# Mutating a nanobody against a Frigoribacterium CdiI protein

The target was a CdiI immunity protein domain-containing protein from an unclassified Frigoribacterium.

Target sequence: MVRGFRGFPRRRDANVGEPRRSQAWRDLVDRVLVELNALDPYGLEPGAEDGAPWDEYELEAVPMVRELIVARGITGDRVDAIWTVWFGETLSGRTDPSRFEEFLARLNAMGPWPDERS

Starting nanobody, numbered sequentially along the chain: EVQLLESGGGEVQPGGSLRLSCAASGFTSSLEASHWYRQAPGKQREWVSTIYHRGITFYASSVKGRFTISRDNAKNTLYLQMSSLRAEDTAVYYCAKAVLSRNGEYVVTYWGQGTLVTVKP

All structures and binding effects described here came from computation rather than measurement.

1. For this binder, Asn103→Ser + Glu105→Asp was predicted to hinder binding. In CDR3, Asp105 gained salt bridges to target Arg21 and Arg66, but Ser103 lost the asparagine's packing against target Pro19 and its backbone hydrogen bond to Arg21. The pose shifted, and the losses may have outweighed the new charge pairs. The starting design remained the running best.

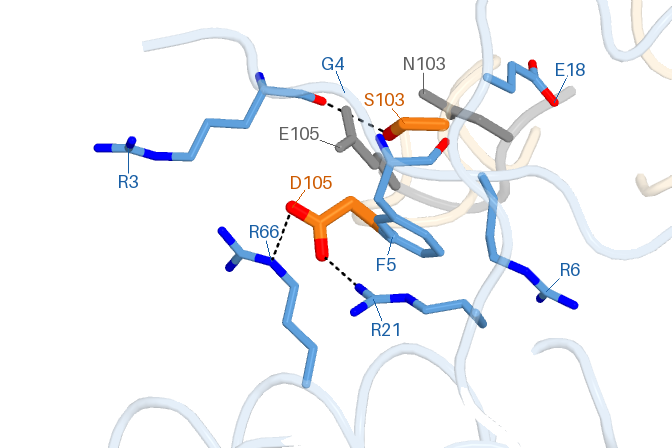
Asn103→Ser + Glu105→Asp near target Glu18, Arg21 and Arg66, with old side chains gray, new ones orange and target residues blue. In every panel, a dashed line is a polar contact in that particular model; the text counts only contacts that most of the models share.

2. Tyr52→Phe + His53→Phe appeared highly detrimental to predicted binding. Both original CDR2 residues had hydrogen-bonded to the backbone of target Glu56, and Tyr52 also to target Glu60. Phenylalanine's side chain cannot make such bonds, a plausible cause, although the variant could not be placed reliably on the target.

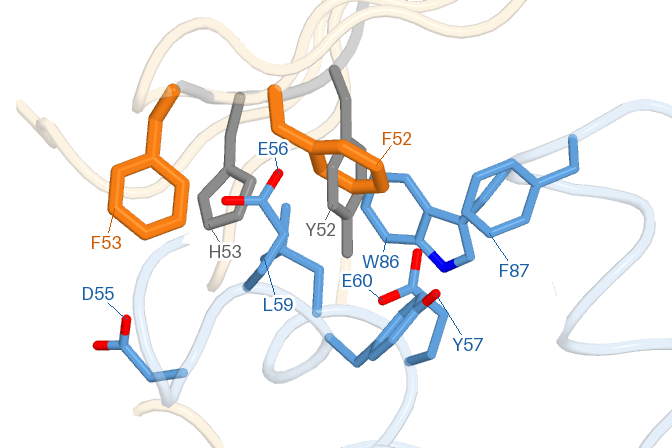
Tyr52→Phe + His53→Phe with target Glu56, Leu59, Glu60 and Phe87.

3. Once Gly104→Glu + Glu105→Asp was made, the modelled interaction was strengthened. The pose shifted, and Asp105 formed a salt bridge with target Arg21 where the glutamate had made only glancing contacts. Glu104, like the glycine, hardly reached the target. Extra negative charge probably suited this arginine-rich region, but neither mutation could be credited alone. Both were carried forward.

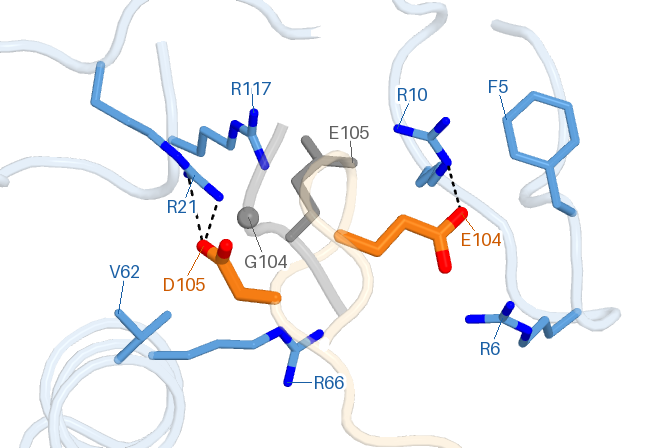
Gly104→Glu + Glu105→Asp with target Arg21, Val62 and Arg66.

4. Phe58→Ile + Tyr106→Gln was predicted to hinder binding severely. Ile58 in CDR2 still lay against target Tyr42 and Phe87, and Gln106 in CDR3 gained a contact with target Arg66. Elsewhere, however, binder His53 and Ile56 lost contacts with target Glu56, as did binder Leu100 with target Trp86. One or both aromatic rings may have braced the loops.

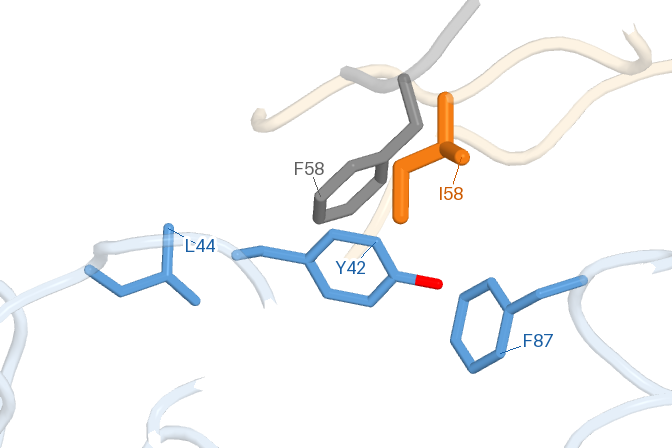
Phe58→Ile with target Tyr42, Leu44 and Phe87.

5. Ile56→Asp + Glu104→Gln appeared detrimental to computed binding. Ile56 in CDR2 had rested against target Leu44 and Glu56. Aspartate gave up that packing and put a negative charge beside Glu56, probably causing repulsion. Binder position 104 made only marginal contact before and after.

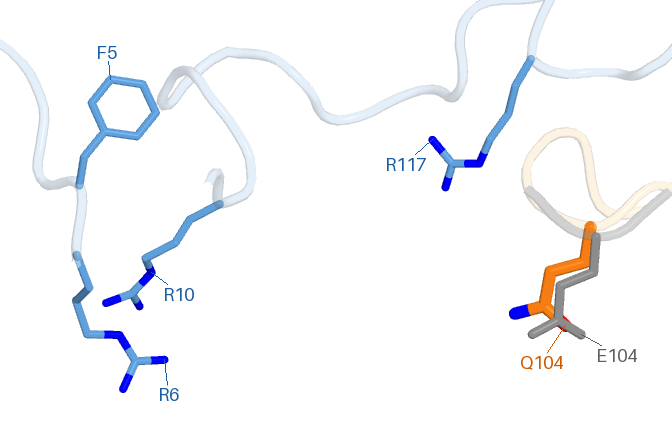
Glu104→Gln with target Phe5, Arg6, Arg10 and Arg117.

6. With Arg54→Tyr + Arg102→Asp in place, the predicted interaction was badly undermined, and no dependable pose emerged. Arg54 in CDR2 had formed salt bridges with target Asp55 and Glu56, whereas Arg102 in CDR3 had no consistent partner. Losing those bridges seemed the likelier cause.

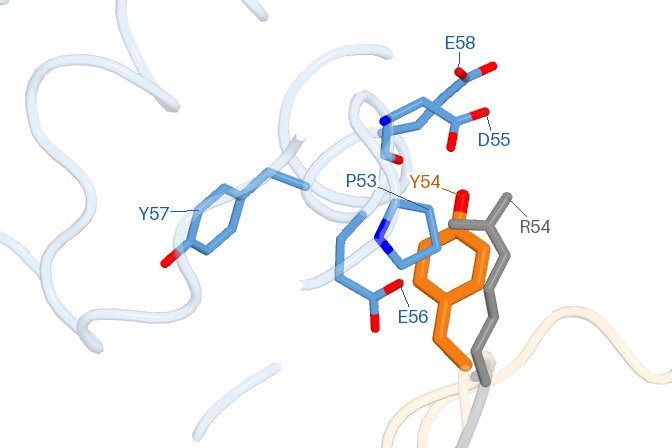
Arg54→Tyr laid onto the earlier design's pose, with target Pro53, Asp55 and Glu56.

7. For this binder, Ala98→Tyr + Val99→Leu was expected to hinder binding greatly. In CDR3, Ala98 had sat against target Trp86, which Val99 only brushed. Larger side chains may have crowded the tryptophan, but the modelled complex was too uncertain to show this.

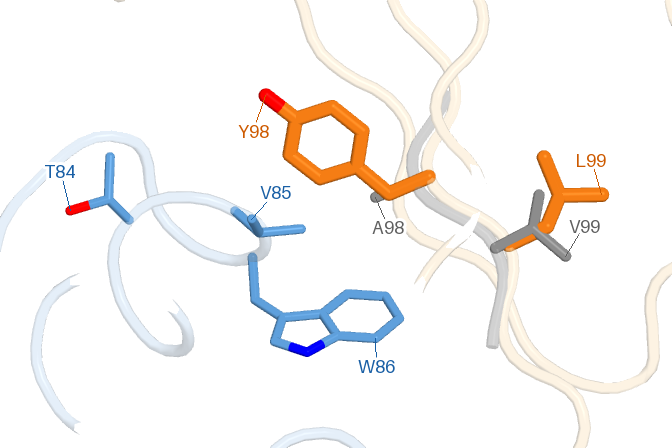
Ala98→Tyr + Val99→Leu laid onto the earlier design's pose, with target Thr84, Val85 and Trp86.

8. Leu31→Arg + Tyr52→Arg appeared beneficial to predicted binding. Arg31 in CDR1 kept the leucine's contact with target Leu59 and added a salt bridge to Glu58. Arg52 packed less widely than tyrosine, but retained the hydrogen bond to the backbone of target Glu56 and formed salt bridges with Glu56 and Glu60. Arginine's long stem and positive tip apparently suited this mixed hydrophobic and acidic surface. Both mutations joined the running best.

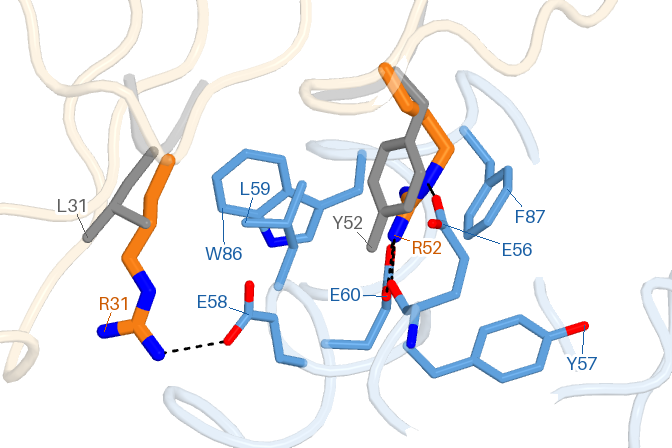
Leu31→Arg + Tyr52→Arg with target Glu56, Glu58, Leu59 and Glu60.

9. Once Arg54→Ile + Asp105→Asn was made, the computed interaction was sharply weakened. Ile54 touched target Pro53 and Glu56 but could not replace the arginine's salt bridges to Asp55, Glu56 and Glu58. Asn105 kept a backbone hydrogen bond to target Arg66 but no longer packed against it. The pose shifted, and binder Leu100 left target Val62. Removing charges that complemented the target was probably costly.

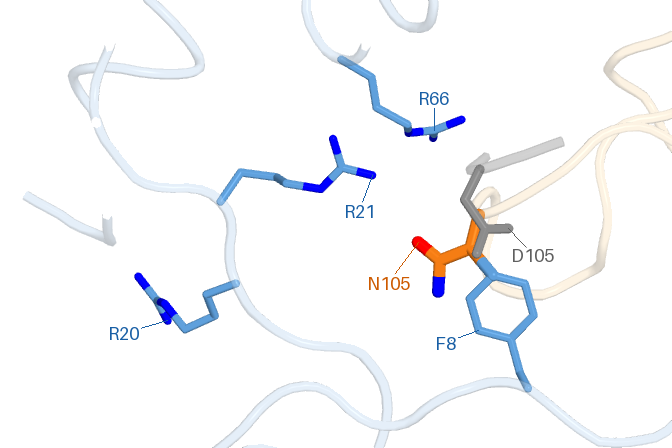
Asp105→Asn with target Arg20, Arg21 and Arg66.

10. Asn103→Asp was predicted to help binding. The asparagine had only grazed target Glu18 and Arg21, whereas Asp103 made a backbone hydrogen bond to Arg21. Binder Glu104 also gained a salt bridge to target Arg26. A more acidic CDR3 seemed to compensate for a setback at binder Arg31, which lost its bridge to target Glu58 and approached the like-charged Arg26. The mutation was carried forward.

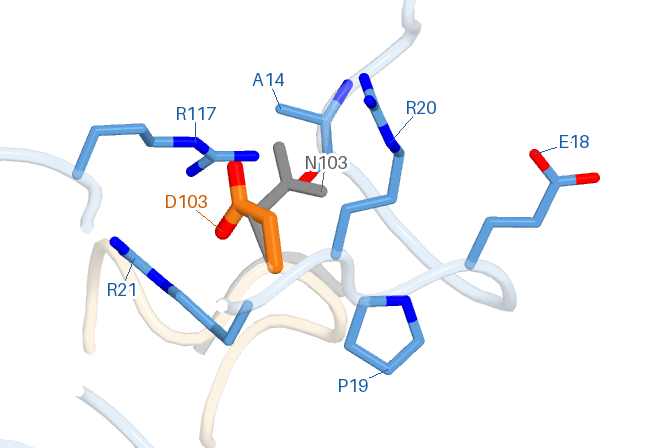
Asn103→Asp with target Glu18, Pro19, Arg20 and Arg21.

11. Arg102→Lys + Glu104→Thr appeared detrimental to modelled binding. Lys102 traded a contact with target Gly17 for a backbone hydrogen bond to Arg21, and Thr104 made one to target Arg66. These apparently did not repay the loss of Glu104's hydrogen bond to target Trp25, salt bridge to Arg26 and packing against Val62.

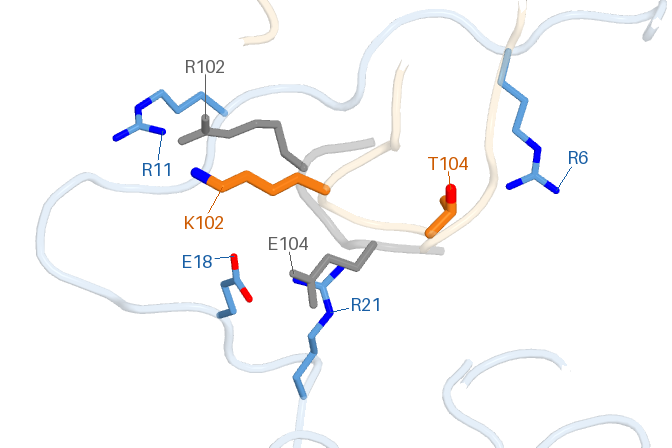
Arg102→Lys + Glu104→Thr near target Glu18 and Arg21, with the old binder laid onto the new pose.

12. Once Ala98→Tyr was made alone, the predicted interaction was severely undermined. Tyr98 kept the contact with target Trp86 and added Val85, yet binder His53 and Arg54 lost their bonds to target Glu58. That glutamate paired with binder Arg31 instead and lay near the like-charged binder Glu104. The bulky ring may have disturbed the fit well beyond its own site.

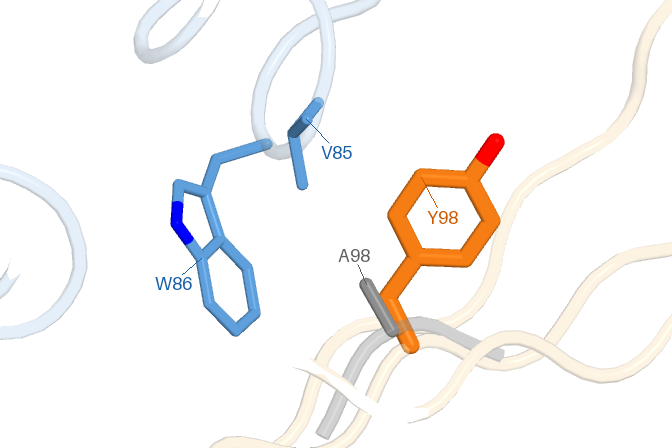
Ala98→Tyr with target Val85 and Trp86.

13. For this binder, Leu100→Phe was computed to hinder binding. The larger CDR3 residue kept contacts with target Val62 and Trp86 and added Leu59 and Pro63. However, the pose shifted and binder Glu104 lost its bonds to target Trp25 and Arg26, suggesting that the extra packing displaced more valuable polar contacts.

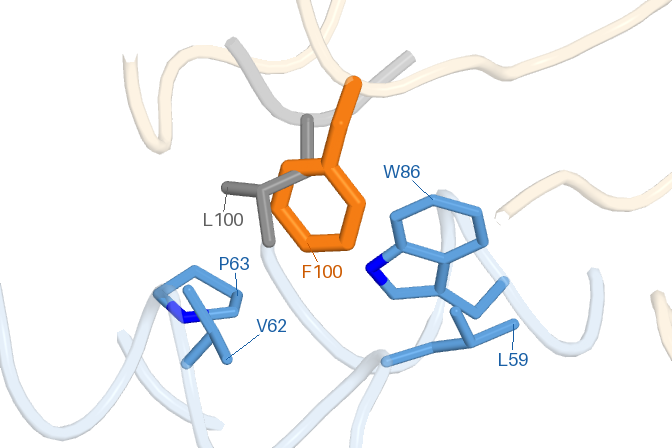
Leu100→Phe with target Leu59, Val62, Pro63 and Trp86.

14. Arg52→Lys + Phe58→Gln appeared unfavorable for predicted binding. Lys52 retained the salt bridge to target Glu60 but lost both bonds to Glu56, perhaps because a single amino group cannot span as many partners as arginine's guanidinium. Gln58 stayed against target Tyr42 and Phe87 but lost Leu44, and binder His53 lost its hydrogen bond to target Glu58.

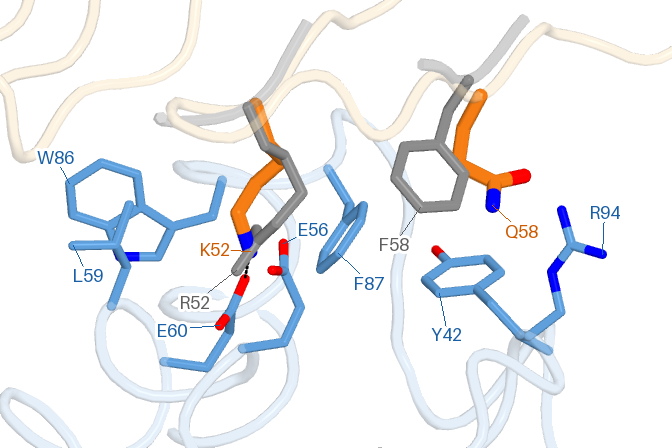
Arg52→Lys + Phe58→Gln with target Tyr42, Glu56, Glu60 and Phe87.

15. With Arg102→Pro + Asp105→Glu in place, the modelled interaction stayed about as strong as in the running best. Pro102 lost the contact with target Gly17. Of the aspartate's salt bridges to target Arg21, Arg66 and Arg117, Glu105 kept the first, adding a backbone hydrogen bond to Arg66. Binder Arg31 moved clear of target Arg26, possibly offsetting the losses. The variant was not kept.

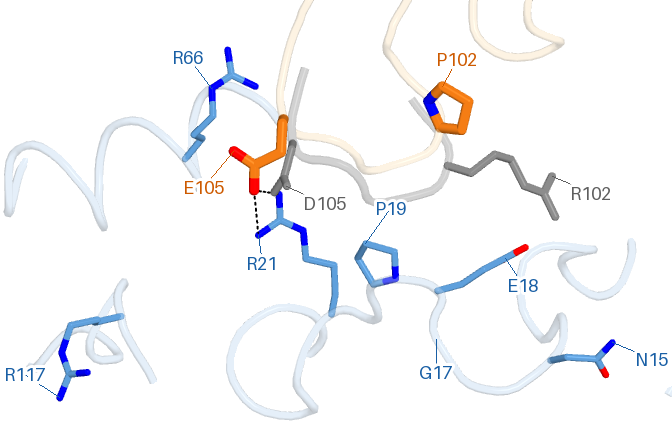
Arg102→Pro + Asp105→Glu with target Gly17, Arg21, Arg66 and Arg117.

16. Arg54→Tyr + Ala98→Lys was predicted to hinder binding greatly. Tyr54 offered only a hydrogen bond to target Asp55 in place of salt bridges to Asp55 and Glu58. Lys98 still touched target Trp86, but the pose shifted, separating binder His35 from target Val85 and Trp86, and binder Arg31 from target Leu59. Lost charge pairing and crowding may both have contributed.

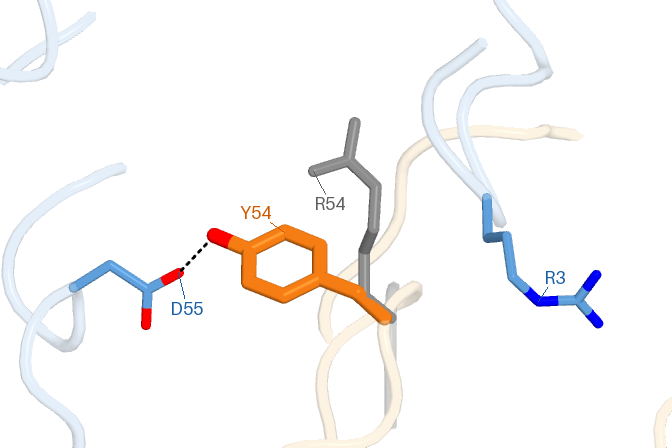
Arg54→Tyr near target Arg3 and Asp55, with the old binder laid onto the new pose.

The best design overall was variant 10, carrying Leu31→Arg + Tyr52→Arg + Asn103→Asp + Gly104→Glu + Glu105→Asp. It was predicted to bind far better than the starting nanobody, with a confidently modelled interface.

Final sequence: EVQLLESGGGEVQPGGSLRLSCAASGFTSSREASHWYRQAPGKQREWVSTIRHRGITFYASSVKGRFTISRDNAKNTLYLQMSSLRAEDTAVYYCAKAVLSRDEDYVVTYWGQGTLVTVKP

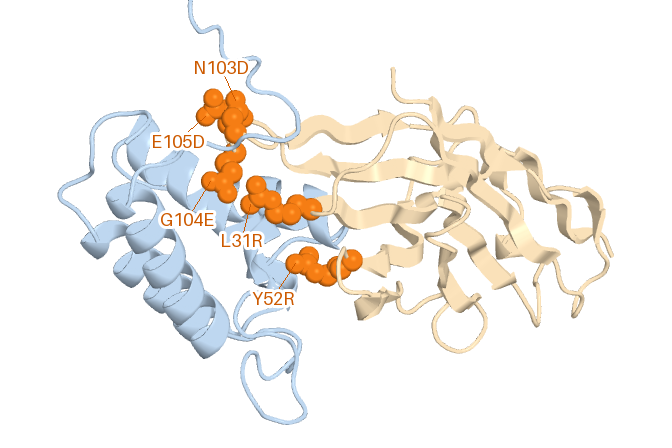
The whole final complex, with the target pale blue, the binder pale orange and the mutated side chains as orange spheres.

The predictions favored a binder that matched two oppositely charged regions of the target. Facing target Asp55, Glu56, Glu58 and Glu60, they favored arginine at binder positions 52 and 54, with a hydrogen-bonding histidine between them. Binder Arg31 arrived together with Arg52, so its own value remained uncertain. Facing target Arg21, Arg26, Arg66 and Arg117, they favored acidic residues at binder positions 103 to 105.

Around target Trp86, the preferred design kept small alanines at binder positions 33 and 98, along with His35, Leu100 and Val107. Hydrophobic binder residues Trp47, Ile56 and Phe58 covered the patch formed by target Tyr42, Leu44 and Phe87. The predictions argued against added bulk at binder positions 98 and 100 and, from paired mutations only, against an acid at 56, a neutral residue at 54, loss of the ring at 58 or loss of hydrogen bonding at 52 and 53. A new local contact was generally a poor trade when it disturbed established ones elsewhere.